The target is a DUF4304 domain-containing protein from Bacteroidota.

Target sequence: MMTMLSNDVLKHFGFLVNEFGFVKLPEYHYVREIHNEFAGGGMIIKLTYDGGFWLNILVPKFDISPILNGEKRTVDYDNSLFKVYDLGNLDLDKKIYNAVSIENFSEKELWYYARLLRENPEILKGDLRKLKWKFWLLKKLRLR

Starting nanobody (VHH), numbered sequentially along the chain: EVQLVESGGGLVQAGGSLRLSCVASGIDIEYHVLAWYRQPPGNERDWVATIFDDTIYYADSVKGRFTVSRDNAKNTLYLQMNSLEPEDTATYYCWDDDYDIWGQGTLVTVSS

Here is the predicted structure of the unmutated complex.
Amino acid sequence: MMTMLSNDVLKHFGFLVNEFGFVKLPEYHYVREIHNEFAGGGMIIKLTYDGGFWLNILVPKFDISPILNGEKRTVDYDNSLFKVYDLGNLDLDKKIYNAVSIENFSEKELWYYARLLRENPEILKGDLRKLKWKFWLLKKLRLR
Amino acid sequence: EVQLVESGGGLVQAGGSLRLSCVASGIDIEYHVLAWYRQPPGNERDWVATIFDDTIYYADSVKGRFTVSRDNAKNTLYLQMNSLEPEDTATYYCWDDDYDIWGQGTLVTVSS
């Protein structure tokens, strides 16, 4: 499971490194969670696995040099020190999700999240304007 | 260190105008989602308006009477309130969505 999980993460999210200049931070385990993180564009893209995947975009409110140096991990900080965008709060496009022929549910989740990022390359370059507006609208309308 | 400080509240007669300011320190608010809320006495906090980039949305109850603006050089958010009604009486708060922080509020009292 751990080897397959790590391979699947790199398979679907390696484009962050290869195409957008992100840095892959070392995988780590915290309690029952497996964390894989990519730093770039002024943000950290964080995949957390605990029976399923969560994708968060973390925008730090502080200098992340200790995280980049390997001295600290994102879980070592209070969540209030990041603006957090939980992409699991977006409505699932069931038509797209159900059309893909990936049988493993965890890999299918990775594929879907990677697709969301690929469709919005401005986010990966640090332009968060559409993301901020979308999450504000969700909050205002109390969707999710 | 990071603060939002509202000012400009006070007592005004119905039909009057006030301009509220929210000065930010410790952060640069230029590309933040910023909002005004108000809390009428004895009631919950209500959304008034939001500004993001060049887009501004208003609650129906203030549309046409209130105007939001931002001065990036002064790191300040403004709320221009015209044609004030007694129902506008509230403590007005500014809020920064990017940092999840509130100001301490400024009281506006509209007398009939």

All structures and binding effects described here are computed predictions, and none has been measured.

Q: The binder's T50, in CDR2, rests against W136 on a target helix. Is T50N predicted to bind more strongly than the parent, meaning the best design so far?

A: No, predicted binding weakens. The mutant cannot be placed reliably on the target, so its contacts are unknown. Asparagine is more polar than threonine and may fit poorly in these surroundings. The starting design remains the parent.

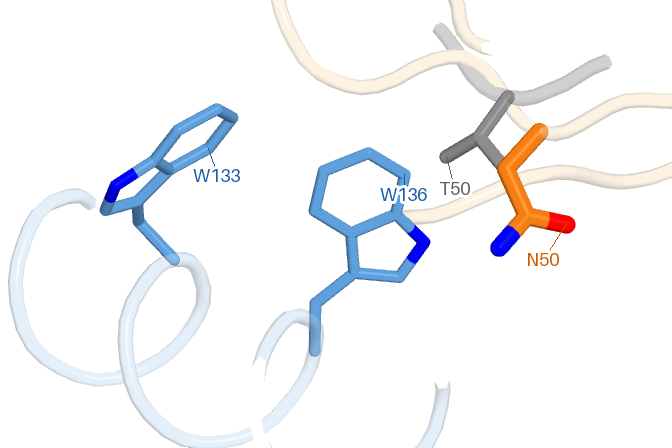
T50N near the target's W133 and W136, with the old side chain in gray, the new one in orange and target residues in blue. These views use one predicted model apiece and draw its polar contacts as dashes; the text follows the consensus of the predictions, so the two can differ.

Q: D100, in the binder's CDR3, only grazes K61 in a target loop. Should I expect D100E to leave binding intact, or change it?

A: Change it, for the better, according to the prediction. E100 forms salt bridges with the target's K61 and K83 and also lies against K83. Glutamate keeps the negative charge and is one carbon longer, which probably brings both lysines within reach. This mutant becomes the parent.

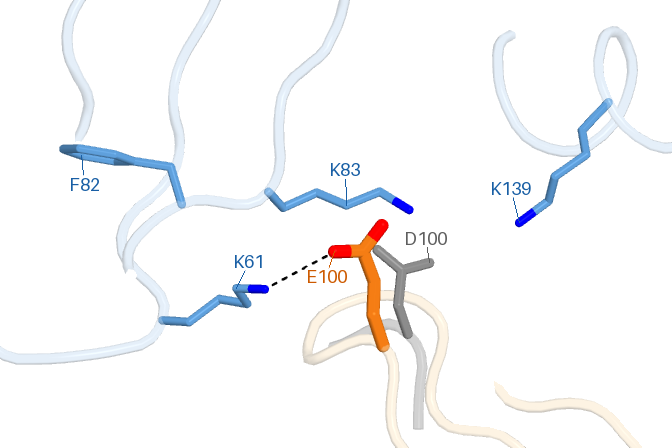
D100E with the target's K61, F82, K83 and K139.

Q: The binder's D53, in CDR2, makes only glancing contact with the target's R129. Should I prioritize D53Q when choosing which binders to make?

A: There is no particular reason to, as computed binding is about the same. Q53 also just brushes R129, while the binder's Y57 picks up a contact with the target's L137. The aspartate's charge seems to contribute little here, and the parent keeps D53.

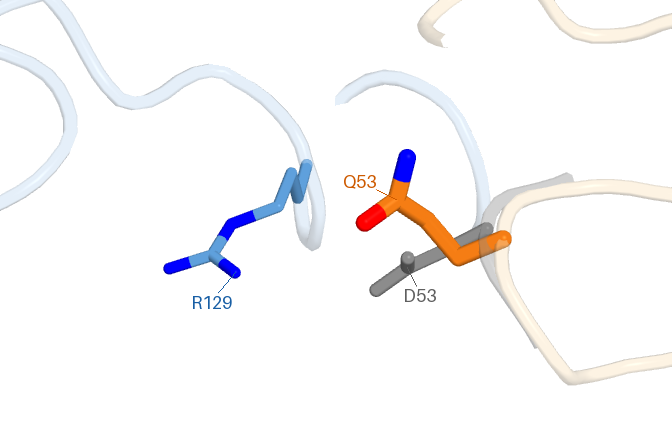
D53Q beside the target's R129.

Q: D98, in the binder's CDR3, lies against the target's K132 and forms a salt bridge with it. If D98E were made, would you expect a stronger or weaker binder?

A: Much weaker, by prediction, and no dependable bound structure emerges. The charge is unchanged, so the likely difficulty is length: an extra carbon may disturb a pairing that aspartate already makes well. D98 stays.

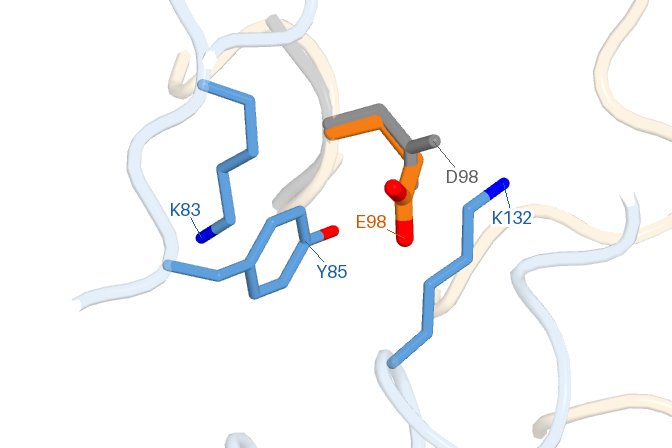
D98E with the target's K83, Y85 and K132.

Q: The binder's E100 has salt bridges to the target's K61 and K83 and lies along K83. Does E100Y bring stronger predicted binding than the parent's?

A: No, modelled binding weakens sharply, and how the mutant would sit on the target is uncertain. Tyrosine is neutral and cannot form either salt bridge, and its ring may be awkward between the lysines. The parent keeps E100.

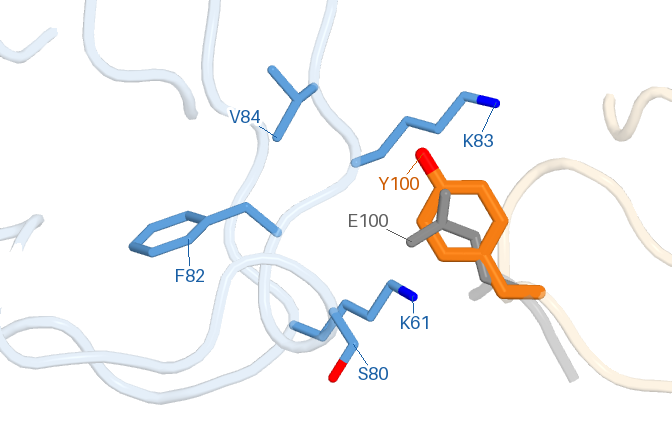
E100Y near the target's K61, F82 and K83.

Q: Y57, in the binder's CDR2, leans on W133 of the target helix. Should I expect Y57E to preserve binding, or alter it?

A: Alter it, with a large predicted gain. E57 still touches W133 and adds a salt bridge to the target's K140. Elsewhere, the binder's A35 and W95 come against the target's W136, and its Y99 gains a hydrogen bond to the backbone of the target's K61. The carbons of glutamate apparently supply enough contact with the tryptophan, while its charge engages a lysine and may help seat the whole binder. Y57E joins D100E in the parent.

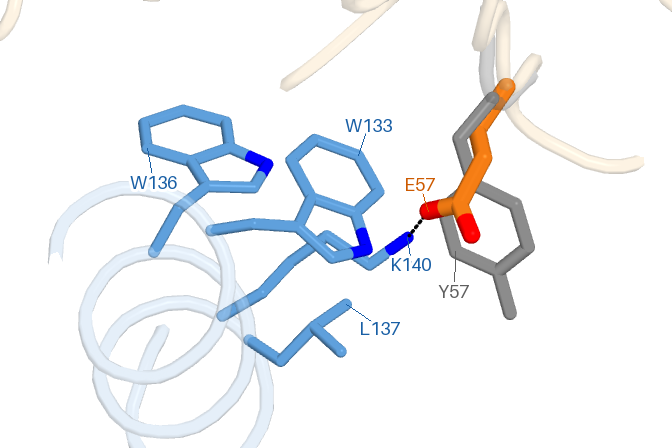
Y57E with the target's W133, W136, L137 and K140.

Q: The binder's D53 still only skims the target's R129. Does D53R deserve priority among the binders to make?

A: Not particularly, since predicted binding is roughly unchanged. R53 lies against R129, bringing two positive charges close together, and the added contact may offset the repulsion. With acidic, neutral and basic residues faring alike, position 53 looks peripheral. The parent stays as it is.

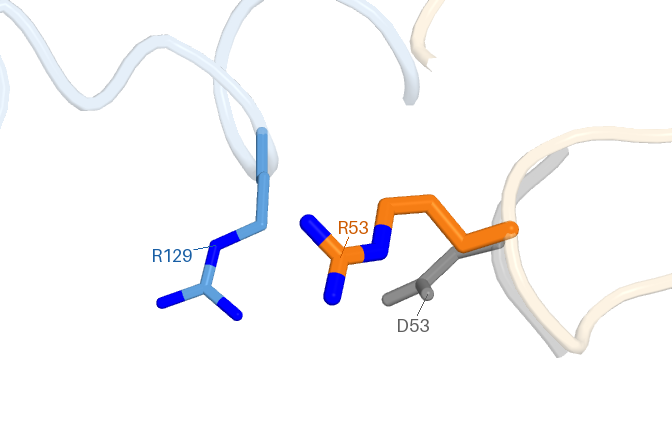
D53R beside the target's R129.

Q: F52, in the binder's CDR2, nestles against the target's R129, K132 and W133. If F52I were made, would you expect it to bind more strongly or more weakly?

A: More weakly, in the prediction. I52 touches the same target residues, but the binder's T50 loses a contact with W133. A flat aromatic ring probably suits the tryptophan and the long basic side chains better than a smaller, branched group does. F52 is retained.

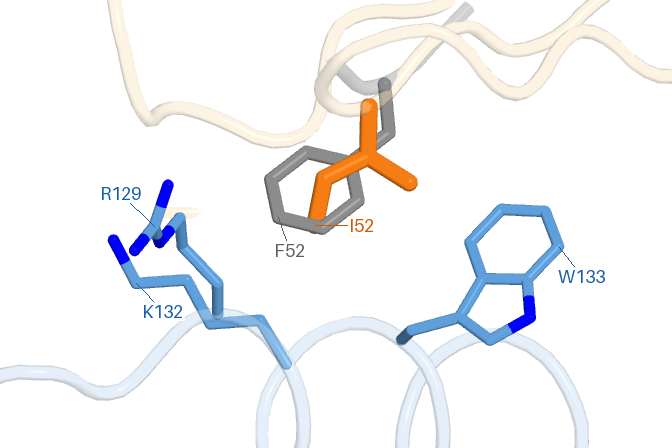
F52I with the target's R129, K132 and W133.

Q: The binder's E100 pairs with the target's K61 and K83. Does E100R give stronger computed binding than the parent?

A: No, predicted binding falls steeply, and the mutant has no trustworthy placement on the target. Arginine would remove the salt bridges and bring a positive charge toward the lysines. Together with the aspartate and tyrosine results, this suggests that the position needs both negative charge and reach. E100 stays.

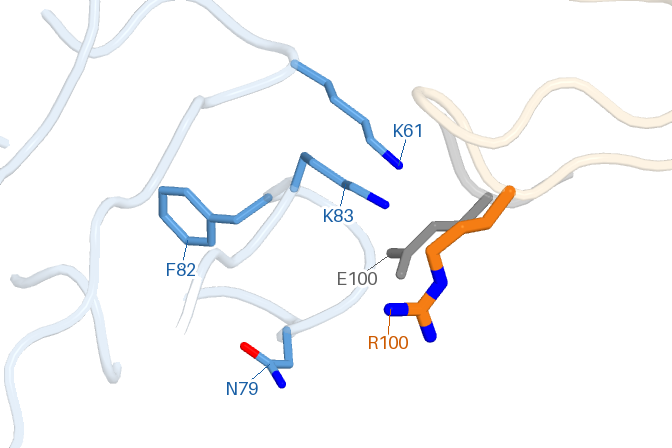
E100R near the target's K61, F82 and K83.

Q: The binder's D97, in CDR3, forms salt bridges with the target's K83 and K139, makes a backbone hydrogen bond to K83 and touches W136. Should I expect D97G to leave binding intact, or change it?

A: Change it for the worse, as modelled. G97 keeps only the backbone hydrogen bond. The binder's A35 also loses touch with W136, and its T50 loses a hydrogen bond to that tryptophan. The missing salt bridges are the likely cost, and glycine may also loosen the loop. The parent keeps D97.

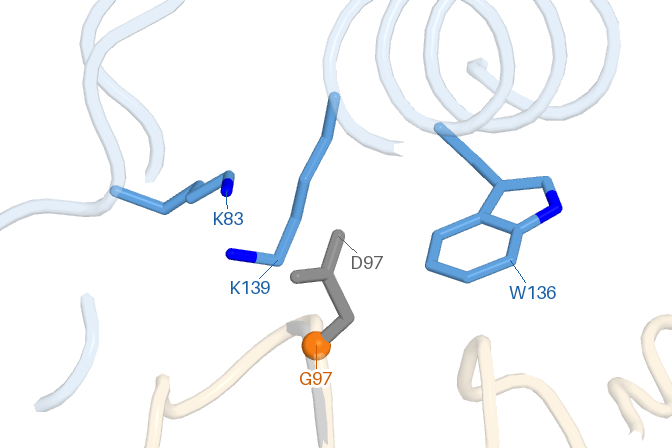
D97G with the target's K83, W136 and K139.

Q: In the parent carrying D100E and Y57E, T50 touches the target's W133 and W136 and hydrogen-bonds to W136. Should I prioritize T50N in this setting?

A: Yes, predicted binding rises. N50 keeps the contact and hydrogen bond with W136 but no longer touches W133. The framework makes new contacts: the binder's Y37 hydrogen-bonds to the backbone of the target's K140, and its E44 and R45 engage the target's R144, through close contact and a backbone hydrogen bond respectively. The binder's W47 loses contact with W136.

The same substitution lowers predicted binding in the starting design, so its value depends on context. Perhaps asparagine helps only once the added glutamates have settled the binder in place. T50N is carried into the parent.

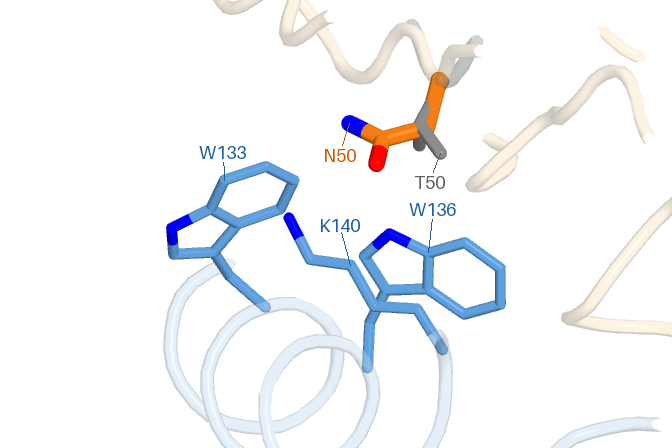
T50N with the target's W133, W136 and K140.

Q: V33, in the binder's CDR1, sits against the target's W136. If V33E were made, would you predict a stronger or weaker binder?

A: Far weaker, in the computed comparison. E33 still touches W136 and even forms a salt bridge with the target's K139, but the binder shifts. Its Y31 gains contact with the target's R129, and its F52 and T55 with W136. Meanwhile Y31 loses its backbone hydrogen bond to the target's K132, and the binder's A35 and Y37 come off W136. A new salt bridge apparently cannot make up for disturbing the nonpolar fit around this tryptophan. V33 stays.

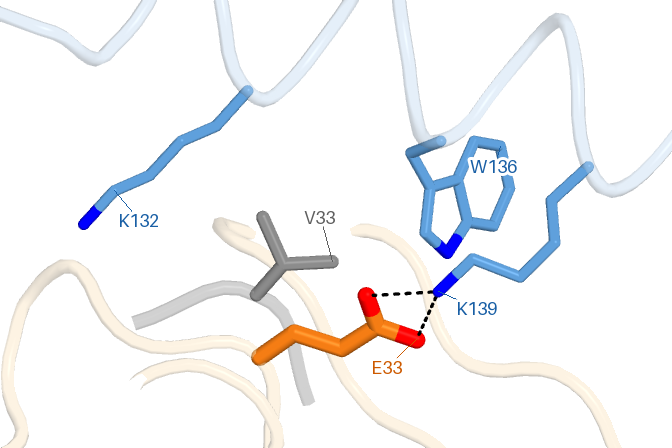
V33E with the target's K132, W136 and K139.

Q: The binder's N50 touches the target's W136 and hydrogen-bonds to it. Is N50Q predicted to bind more tightly than the parent?

A: No, predicted binding drops a long way. Q50 touches W136 without the hydrogen bond, and the binder changes position. Its W47 meets the target's L143 and its E57 meets W136, but its A35 and Y37 leave W136, and Y37 loses its bond to the target's K140 backbone. Glutamine offers the same amide on a longer arm, probably too long for this space. The parent keeps N50.

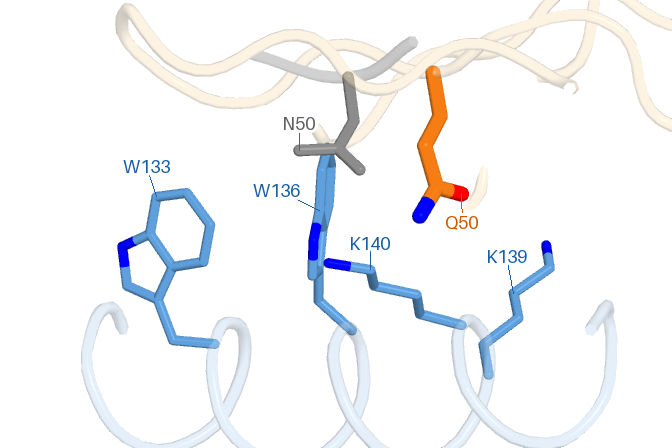
N50Q with the target's W133, W136, K139 and K140.

Q: With Y57E and T50N now in the parent, D98 still lies against the target's K132 and forms a salt bridge with it. Should I expect D98E to leave binding intact here, or change it?

A: Change it, with a predicted loss, though a smaller one than before. E98 keeps both interactions with K132, but the binder's neighboring D97 no longer lies against the target's K139. The longer side chain may preserve its own salt bridge at the expense of the loop's fit. D98 is retained.

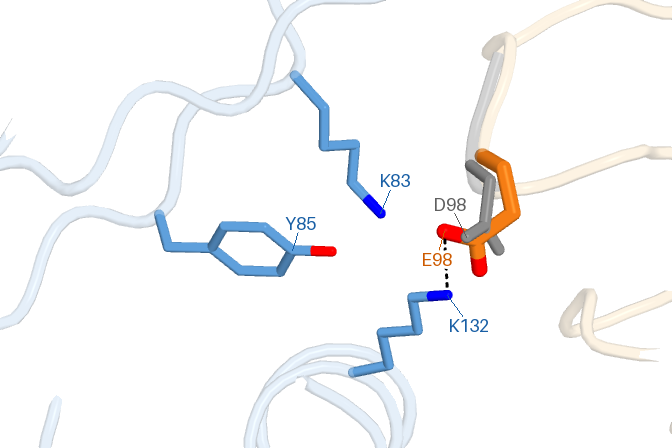
D98E with the target's K83, Y85 and K132.

Q: The binder's D98 remains in contact with the target's K132, paired with it by charge. Should D98N be high on my list of binders to make?

A: No, give it low priority, because computed binding falls greatly. No convincing bound arrangement is found. Asparagine is close to aspartate in size but has no charge, which points to the salt bridge as important. Taken with D98E, this suggests that both charge and short length matter. D98 stays.

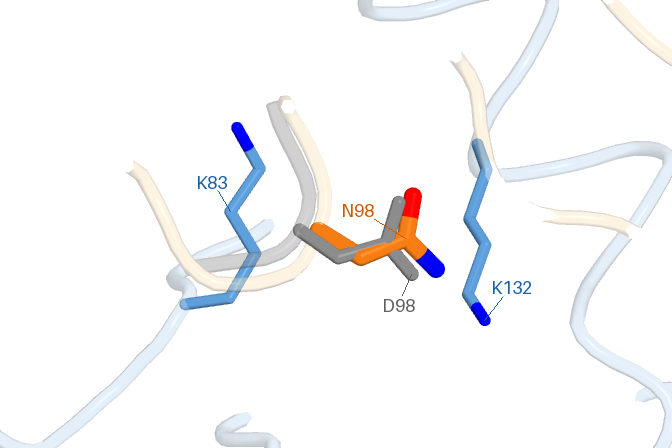
D98N with the target's K83 and K132.

Q: W95, in the binder's CDR3, rests against the target's W136 and L143. If W95F were made, would you expect a stronger or weaker binder?

A: Neither, as predicted binding is comparable to the parent's. F95 touches the same residues, so a smaller aromatic ring seems sufficient for this nonpolar patch. With no gain from the substitution, the parent keeps W95.

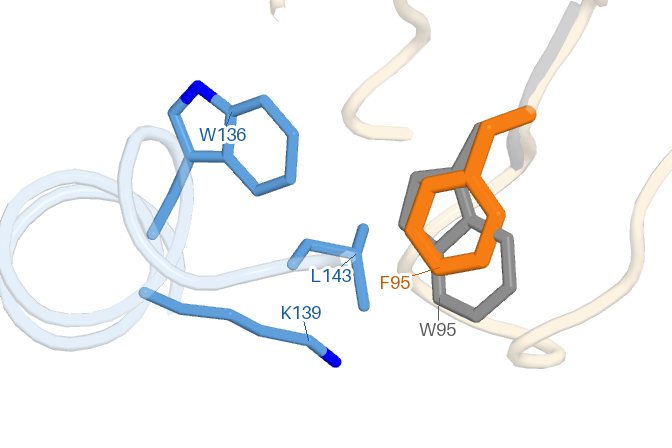
W95F with the target's W136, K139 and L143.

Q: The binder's V33 lies against the target's W136. Does V33N bring about stronger predicted binding than the parent's?

A: No, modelled binding weakens. N33 makes no lasting contact with the target. The binder's Y31 loses its backbone hydrogen bond to the target's K132, and its F52 and D97 lose close contact with the target's R129 and K139 respectively. As with glutamate, a polar side chain seems a poor replacement for valine against the tryptophan. V33 is retained.

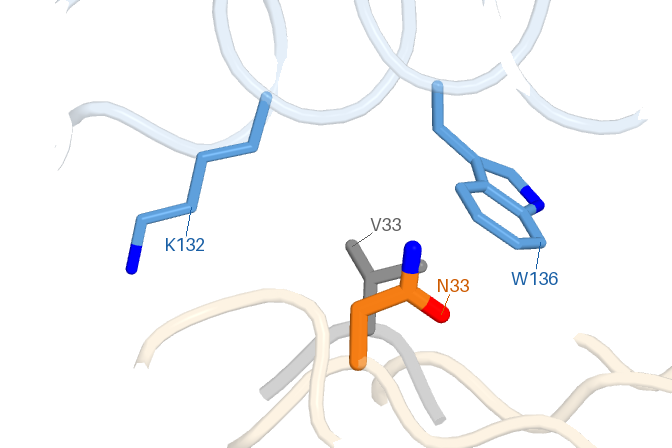
V33N with the target's K132 and W136.

Q: The binder's E57 touches the target's W133 and forms a salt bridge with its K140. Should I expect E57R to preserve binding, or alter it?

A: Alter it, with a large predicted loss, and the mutant's position on the target cannot be established. Arginine would replace attraction to K140 with repulsion. That fits the earlier gain on going from neutral tyrosine to glutamate. The parent keeps E57.

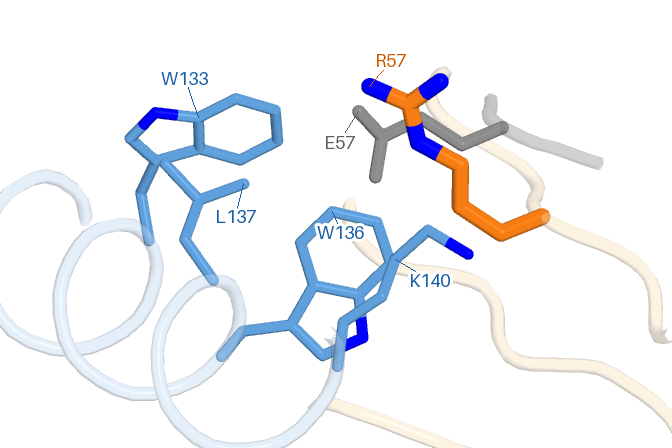
E57R with the target's W133, W136, L137 and K140.

The best design overall carries T50N, Y57E and D100E. It is predicted to bind far better than the starting nanobody, and its interface is modelled with confidence.

Final sequence: EVQLVESGGGLVQAGGSLRLSCVASGIDIEYHVLAWYRQPPGNERDWVANIFDDTIEYADSVKGRFTVSRDNAKNTLYLQMNSLEPEDTATYYCWDDDYEIWGQGTLVTVSS

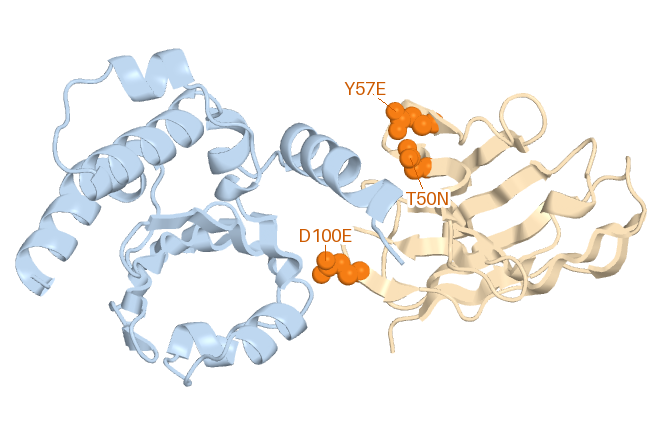
The final complex, with the target in pale blue, the binder in pale orange and the side chains that differ from the start as orange spheres.

Q: What does this target want from a binder?

A: The predictions favor a close fit around the target's W133 and W136, with acidic side chains placed to meet the surrounding lysines. Against W136, they favor small, nonpolar V33 and an aromatic residue at binder position 95, either tryptophan or phenylalanine. Position 50 does best with a short hydrogen-bonding side chain, with asparagine ahead of threonine only in the design that already has E57 and E100. Aromatic F52 covers the target's R129, K132 and W133.

Each favored acid has its own partners on the target. E57 meets K140, D97 meets K83 and K139, and D98 meets K132. In the final model, E100 pairs with K61 and K139 while lying against K83. Length matters too, with aspartate preferred at 98 and glutamate at 100. The binder's Y37 and residues 44 to 47 extend the interface toward the target's K140, L141, L143 and R144, though no mutant tests them. Position 53 tolerates each charge tried.

The predictions argue against arginine at 57 or 100, loss of the acid at 57, 97, 98 or 100, longer side chains at 50 or 98, and isoleucine at 52. They also disfavor polar residues at 33, even one that gains a salt bridge, probably because the fit around W136 is worth more.